# Minibinder substitutions against a pyridoxamine 5'-phosphate oxidase domain protein

The target is pyridoxamine 5'-phosphate oxidase N-terminal domain-containing protein.

Target sequence: MTKLDDDARKILEGKNFIFLATVNPDGSPQVTPTWVDTDGHYVLINTAVGRVKHRNVKKNPQVALAITEQGNPYKLVMIKGRVIEEVTGHVAEDHIDKMAKKYTGAEKYQNRRPGEKRVLLKIEPHHVSRMR

Starting binder sequence: SAVEDPAYRREMKAYLIALIAFARRDPRRLERVYAAETENELQVLLAALGAEGGIAPPPDFEQRPGETPEEWIARIRELMAEAHEELRRRERRR

Folding the sequences together gives this model.
Amino acid sequence: MTKLDDDARKILEGKNFIFLATVNPDGSPQVTPTWVDTDGHYVLINTAVGRVKHRNVKKNPQVALAITEQGNPYKLVMIKGRVIEEVTGHVAEDHIDKMAKKYTGAEKYQNRRPGEKRVLLKIEPHHVSRMR
Amino acid sequence: SAVEDPAYRREMKAYLIALIAFARRDPRRLERVYAAETENELQVLLAALGAEGGIAPPPDFEQRPGETPEEWIARIRELMAEAHEELRRRERRR
């Protein structure tokens, strides 16, 4: 297990884009962009119950992440890790509101769908690497 | 259904409108996007365009439950066509 250093924490806390790779049932990768956060120890990803990335990590919790600074694709941090916890309920619902404020400025996430439940994925980092 | 999906559709289309508006000065930016054959190719190319233009993706830009990769690609291309038409309507109103 690798702890997040200060530089990795800063890029995860910033309004930056992440590409999340998960493993499909057939072993092939799925890559999607999403919003990112950290609590200083874990990488935090908020998604919805039943999305492909959620189903993938339930079956195979191994993930890879690449994060770039907004507008600068050459500043890249790569993290290999494992989803070690899923959180639902008000914690996950409050967290997507926090992310909406970070990424859009809105106080609440505006695009909830009827019956949709948010899930917060806690990712334990195992290896962190950088490009320049 | 349209009622159950309007927030999702609105969020996806707003992102695509922004991407297409950014790309319009050089239509070749979209050529590779339209040539994409897989979900991963389309995801990476749209996200790279967004990173270049400072345009954040939505938090859930992926297949819906039960949607195949091919169905998702088709749906995104349909939304892109709608986004192009919306941008043409905005240009005519100016």

All structures and outcomes here are computed predictions, and none has been measured.

## I55Q

The I55Q candidate is predicted to bind more weakly than the starting design, which remains the reference. The binder's loop residue Ile55 only grazes target Phe17, yet with glutamine the complex cannot be modelled reliably. So light a contact does not explain the loss.

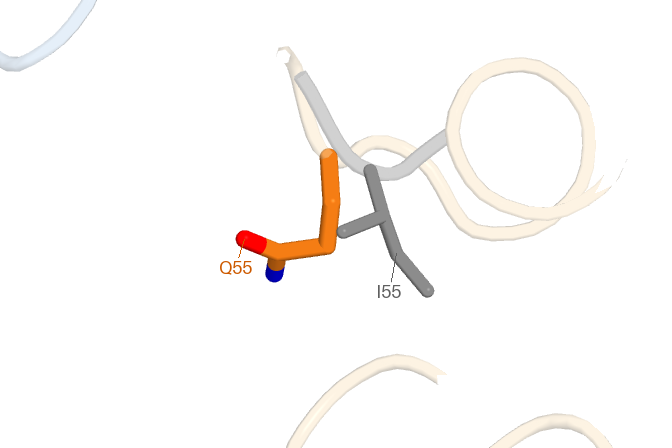
I55Q, with the old side chain gray and the new one orange; target residues, blue in close-ups, are too distant to appear here. Throughout, dashed lines are the polar contacts of just the one model drawn; the text follows the consensus of the predictions, so the two can differ.

## E62Y

E62Y also weakens predicted binding and is set aside. In the same binder loop, Glu62 forms a salt bridge with target Lys53 and hydrogen-bonds to that residue's backbone and to target Gln30. Tyrosine leaves the binder's placement uncertain, plausibly because a bulky, neutral ring cannot stand in for the carboxylate.

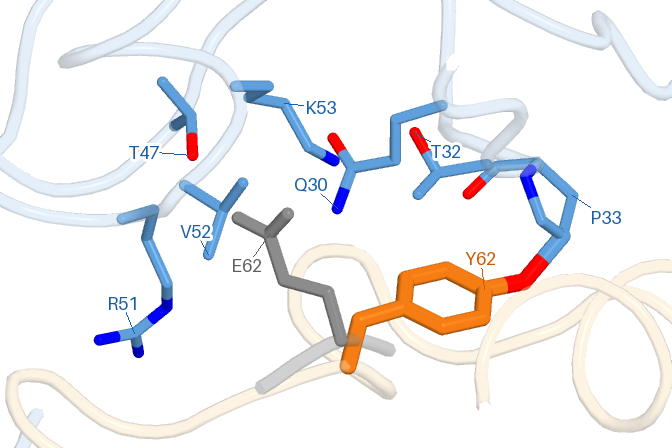
E62Y among target residues including Gln30, Arg51, Val52 and Lys53.

## R64Y

With R64Y, the binder is predicted to bind more tightly, and this candidate becomes the reference. The loop arginine only brushes target Arg51, while tyrosine lightly touches both Arg51 and Arg113. Nearby, binder Asp60 gains a salt bridge to target Lys53, and binder Glu62 gains a salt bridge and a backbone hydrogen bond to target Arg51. Removing a positive charge may let the loop settle against this basic surface.

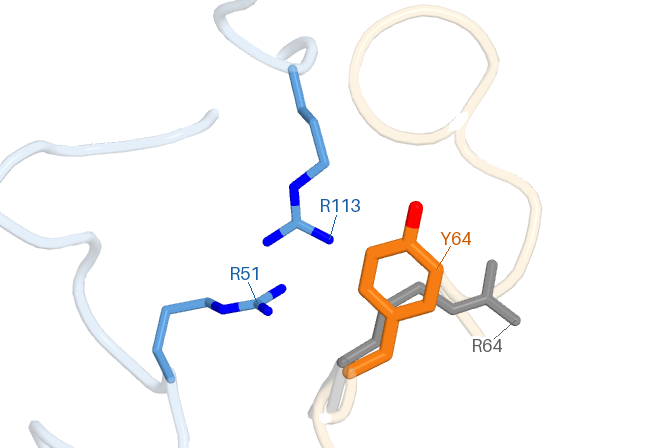
R64Y beside target Arg51 and Arg113.

## D60Q

Predicted binding is far weaker with D60Q, so aspartate stays. The binder's Asp60 forms salt bridges with target Lys53 and Arg118 and a hydrogen bond with Thr47. Glutamine yields no dependable complex, probably because its longer, neutral side chain cannot replace those charge pairs.

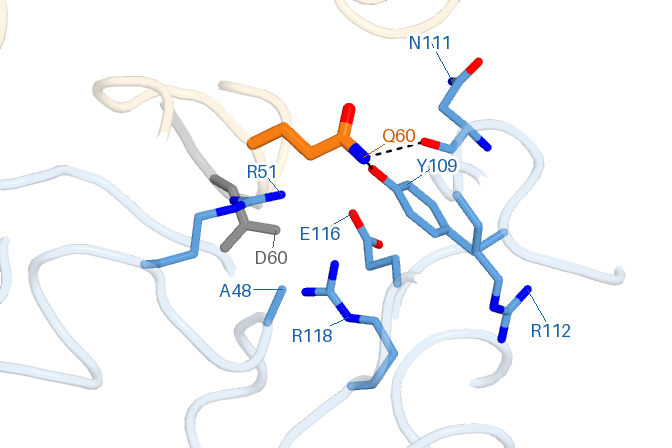
D60Q with target residues including Arg51, Glu116 and Arg118.

## P59L

The P59L candidate is expected to bind much more weakly and is dropped. Binder Pro59 rests against target Trp35, Ile96 and Tyr109, while its backbone hydrogen-bonds to Thr34. Leucine is also hydrophobic but gives no reliable placement, suggesting that proline's compact shape or its restraint on the loop matters.

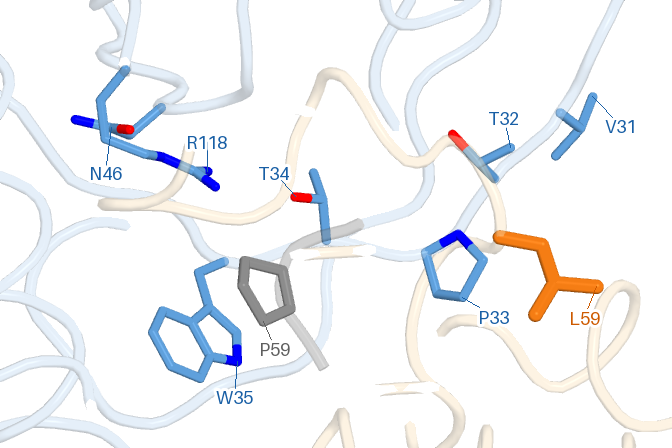
P59L laid onto the earlier design's pose, near target residues including Thr34 and Trp35.

## A2D

A2D leaves predicted binding about the same and is not kept. Near the binder's N-terminus, Ala2 has no persistent partner, whereas aspartate forms a salt bridge with target Arg113. However, binder Tyr8 loses its packing on that arginine and its hydrogen bond to target Arg51, which may cancel the gain.

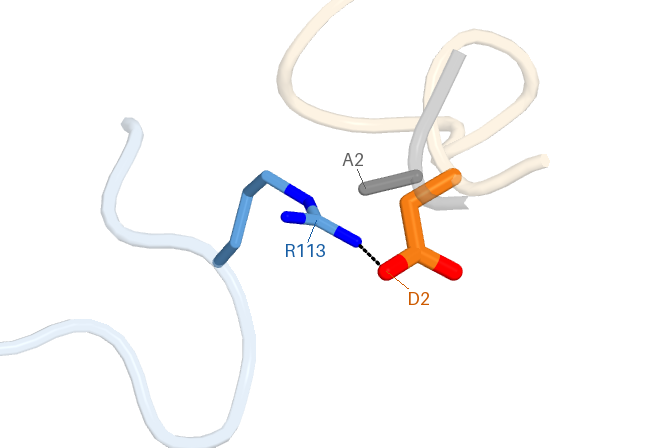
A2D next to target Arg113.

## E11D

E11D is predicted to make the binder bind more weakly, and the reference stands. From the binder's first helix, Glu11 hydrogen-bonds to target Tyr109 and lies against Tyr109 and Asn111. Aspartate engages only Asn111, apparently being too short to span both. Binder Asp60 also loses its links to target Thr47 and Lys53.

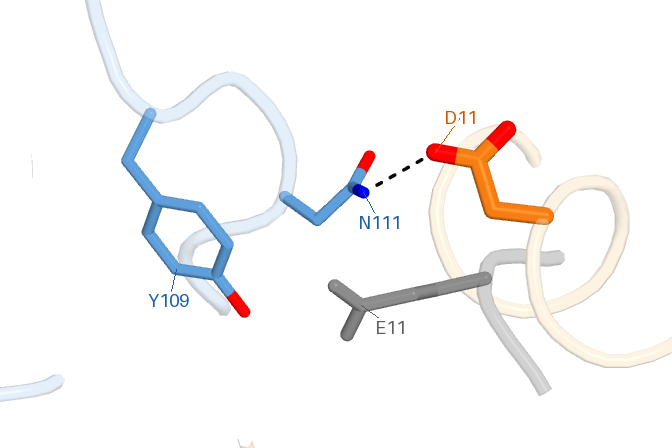
E11D with target Tyr109 and Asn111.

## F61N

The F61N candidate is predicted to bind about as tightly as the reference and is not carried forward. The binder's loop phenylalanine only skims target Thr32 and Pro33, while asparagine packs against Pro33. The aromatic ring therefore seems dispensable.

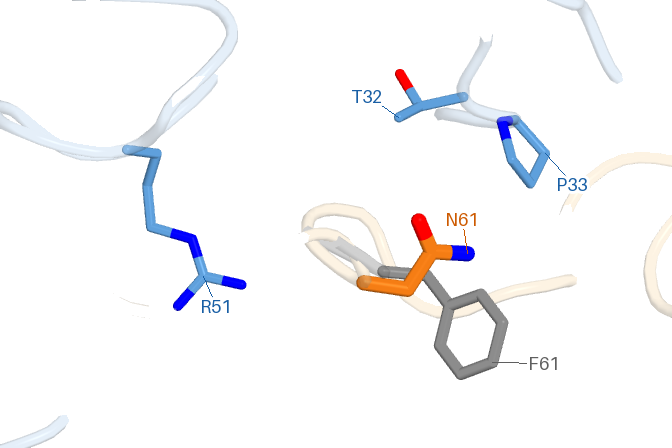
F61N near target Thr32, Pro33 and Arg51.

## E11T

Weaker binding is predicted for E11T, so glutamate is retained. Like aspartate, threonine hydrogen-bonds to target Asn111 but loses Tyr109, and binder Ala7 again comes off target Asn111. New contacts elsewhere do not appear to make up for the shorter reach.

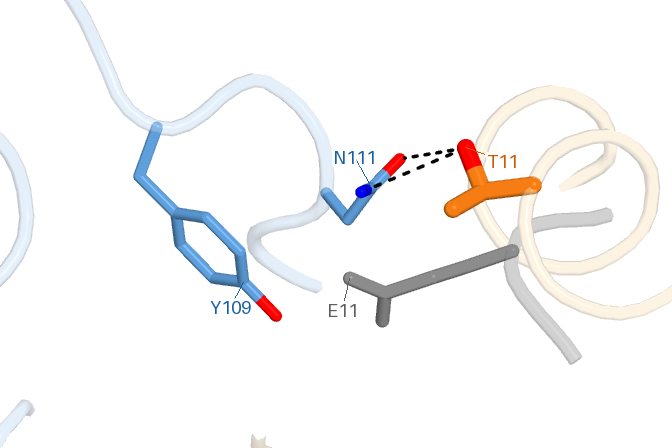
E11T beside target Tyr109 and Asn111.

## P57L

With P57L, the binder is modelled to bind more weakly, and proline stays. Leucine preserves this loop position's packing on target Phe17 and Pro33 and its backbone hydrogen bond to Trp35, and even adds contact with Thr34. Elsewhere, binder Ala51 loses its packing on target Phe17, as does binder Glu11 on target Tyr109. The larger, more flexible residue may disturb how the helices sit.

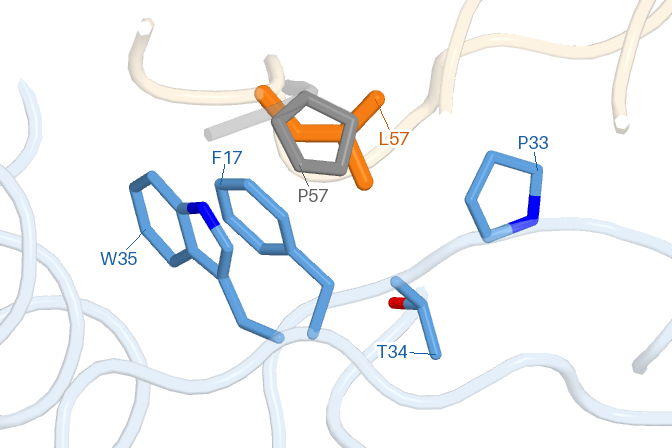
P57L against target Phe17, Pro33, Thr34 and Trp35.

## D60S

D60S sharply weakens predicted binding and is discarded. With serine in the binder loop, no trustworthy arrangement emerges. A short neutral residue thus fares as poorly as the longer glutamine, pointing to aspartate's charge pairing with target Lys53 and Arg118.

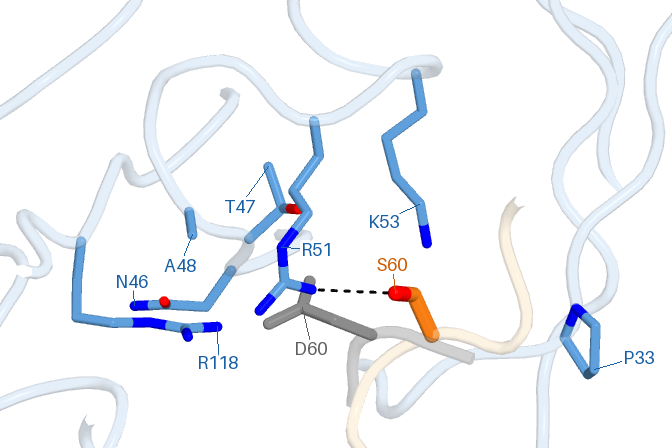
D60S among target residues including Thr47, Lys53 and Arg118.

## Q63R

The Q63R candidate is predicted to bind more tightly and becomes the reference, carrying R64Y with it. Arginine keeps this loop position's packing on target Val52, although the backbone hydrogen bond to target Arg51 is lost. Binder Tyr64 now packs against target Arg51, and binder Pro65 against target Val52 and Arg55. Since the new arginine forms no salt bridge, the benefit may come from better seating of its neighbours.

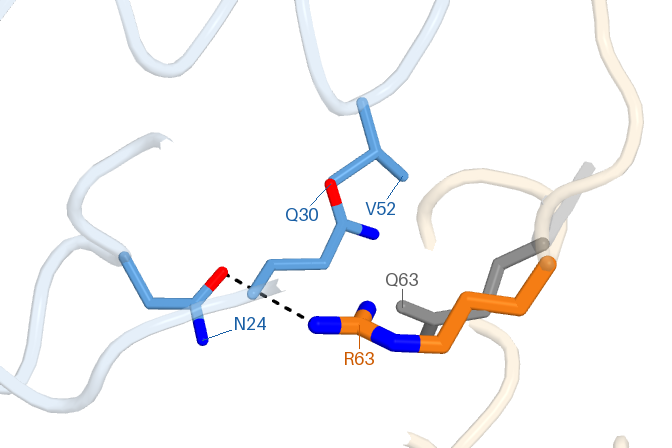
Q63R with target Asn24, Gln30 and Val52.

## D60S alongside Q63R

On the new reference, D60S is again predicted to bind far more weakly and is rejected. Binder Asp60 holds target Thr47, Lys53 and Arg118, whereas serine merely brushes Arg51 and Tyr109. Backbone hydrogen bonds from binder Pro59 to target Thr34 and from binder Glu62 to target Arg51 also disappear, suggesting that the aspartate anchors the surrounding loop.

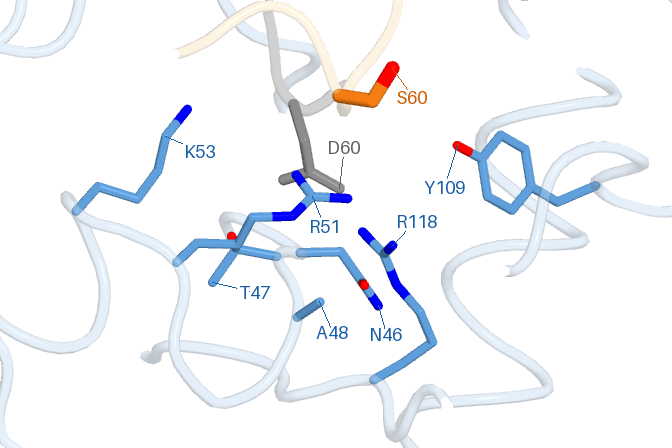
D60S near target residues including Thr47, Arg51, Lys53 and Arg118.

## E11Q

E11Q lowers predicted affinity, leaving the reference unchanged. Binder Glu11 here packs on and hydrogen-bonds to both target Tyr109 and Asn111. Glutamine keeps only the hydrogen bond to Tyr109 and the packing on Asn111, and binder Asp60 loses its salt bridge to target Lys53. Taken with aspartate and threonine, this implies that both length and the carboxylate count.

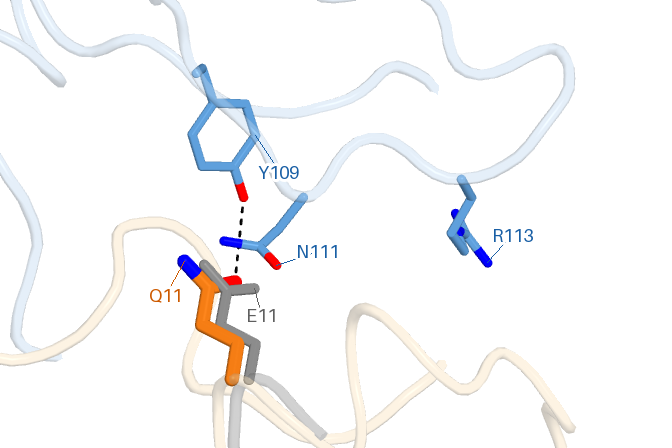
E11Q with target Tyr109, Asn111 and Arg113.

## E39Q

Predicted binding is essentially unchanged by E39Q, which is not adopted. In the binder's third helix, glutamine turns a glancing contact with target Gln30 into a hydrogen bond. Such a bond may bring little net benefit when water can satisfy the same groups.

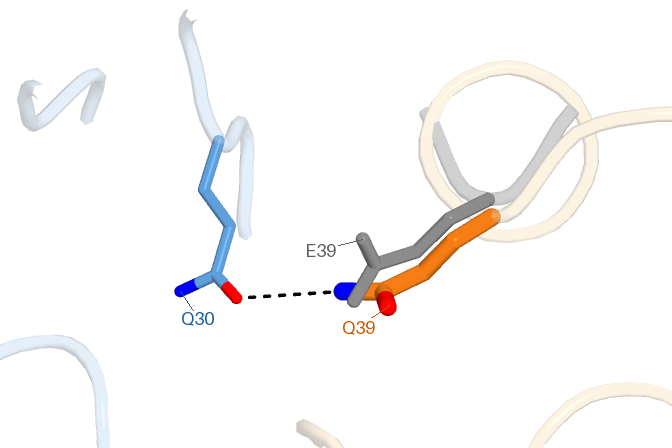
E39Q beside target Gln30.

## E62D

Tighter binding is predicted for E62D, and the substitution joins the reference. Aspartate keeps the salt bridge to target Lys53 and the hydrogen bonds to the backbone of Val52 and Lys53. It gives up the salt bridge to target Arg51 and the packing on Val52, but adds packing and a backbone hydrogen bond with Thr32. The shorter side chain may draw the binder loop closer while preserving the charge that tyrosine lacks.

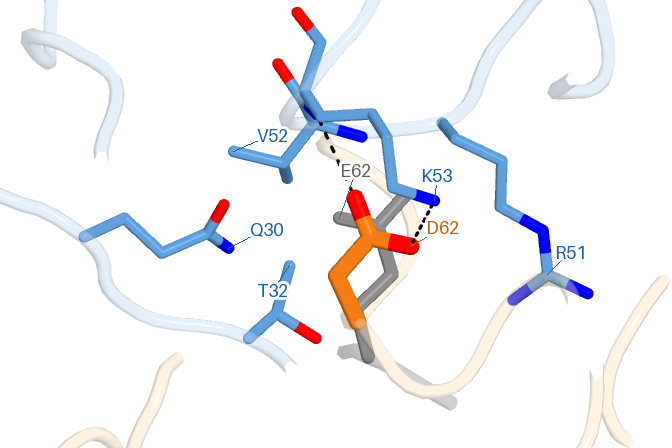
E62D among target Gln30, Thr32, Arg51, Val52 and Lys53.

## V44M

The V44M candidate is expected to bind more weakly, so valine remains. In the binder's third helix, Val44 sits against target Phe19 and Val31, while methionine makes no lasting contact. Neighbouring binder Gln43 also loses its hydrogen bond to target Thr32. A compact, branched side chain seems to fit this patch better than a long, flexible one.

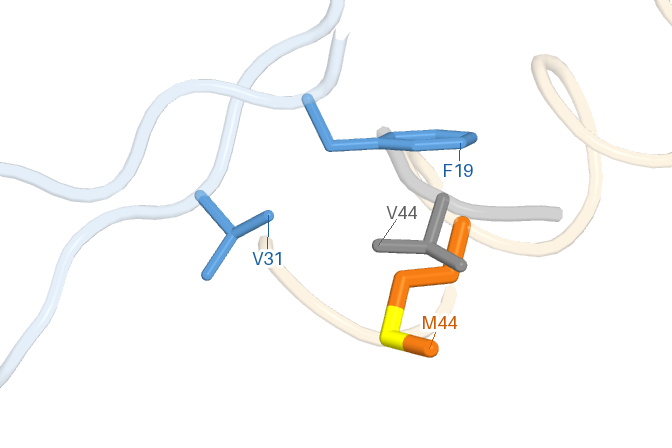
V44M with target Phe19 and Val31.

## A47G

With A47G, the binder is predicted to bind more tightly, and the substitution is kept. Ala47, in the binder's third helix, packs against target Phe19 and Pro33, which glycine only grazes. Glycine usually destabilizes helices, and the contacts do not explain the improvement.

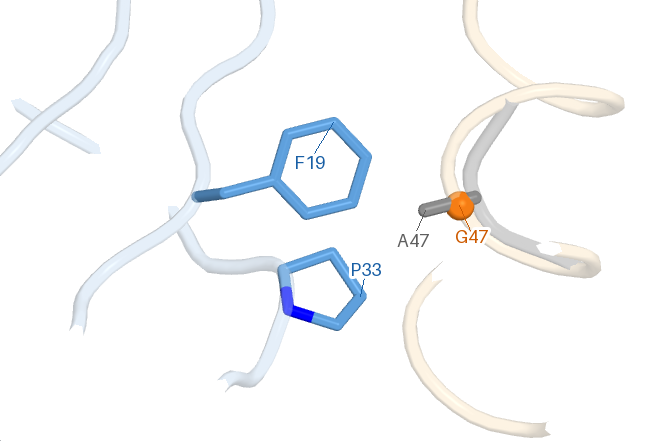
A47G beside target Phe19 and Pro33.

## A47G, E62D, Q63R and R64Y together

The best design combines these four substitutions and is predicted to bind far more tightly than the starting binder, with a confidently modelled interface.

Final binder sequence: SAVEDPAYRREMKAYLIALIAFARRDPRRLERVYAAETENELQVLLGALGAEGGIAPPPDFDRYPGETPEEWIARIRELMAEAHEELRRRERRR

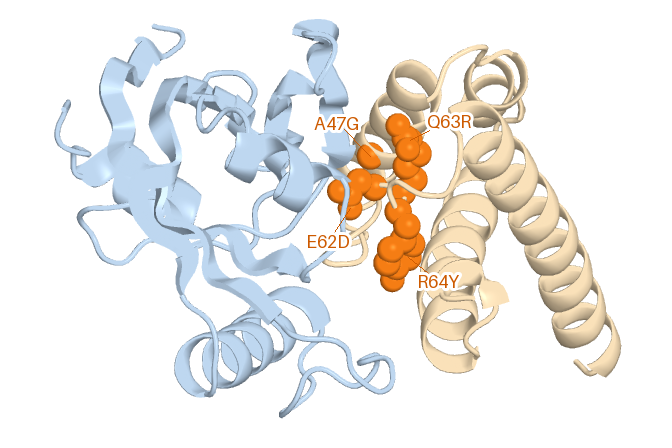
The whole final complex, with the target pale blue, the binder pale orange and the side chains that differ from the start as orange spheres.

The predictions favor a binder whose loop from Pro57 to Pro65 carries the interface. Prolines at binder positions 57 and 59 suit the nonpolar surface around target Trp35. Aspartates at binder positions 60 and 62 both pair with target Lys53, and the first also reaches Arg118. Arginine at 63 and tyrosine at 64 are preferred beside target Val52 and Arg51.

Outside the loop, the predictions favor glutamate at binder position 11, spanning target Tyr109 and Asn111, with valine at 44 and glycine at 47 facing target Phe19. Binder positions 2, 39 and 61 tolerate the substitutions tried. The changes to avoid most are neutralizing binder Asp60 and replacing Pro59 with leucine. Smaller predicted penalties follow from shortening or neutralizing binder Glu11, or from placing methionine at 44, glutamine at 55, leucine at 57 or tyrosine at 62.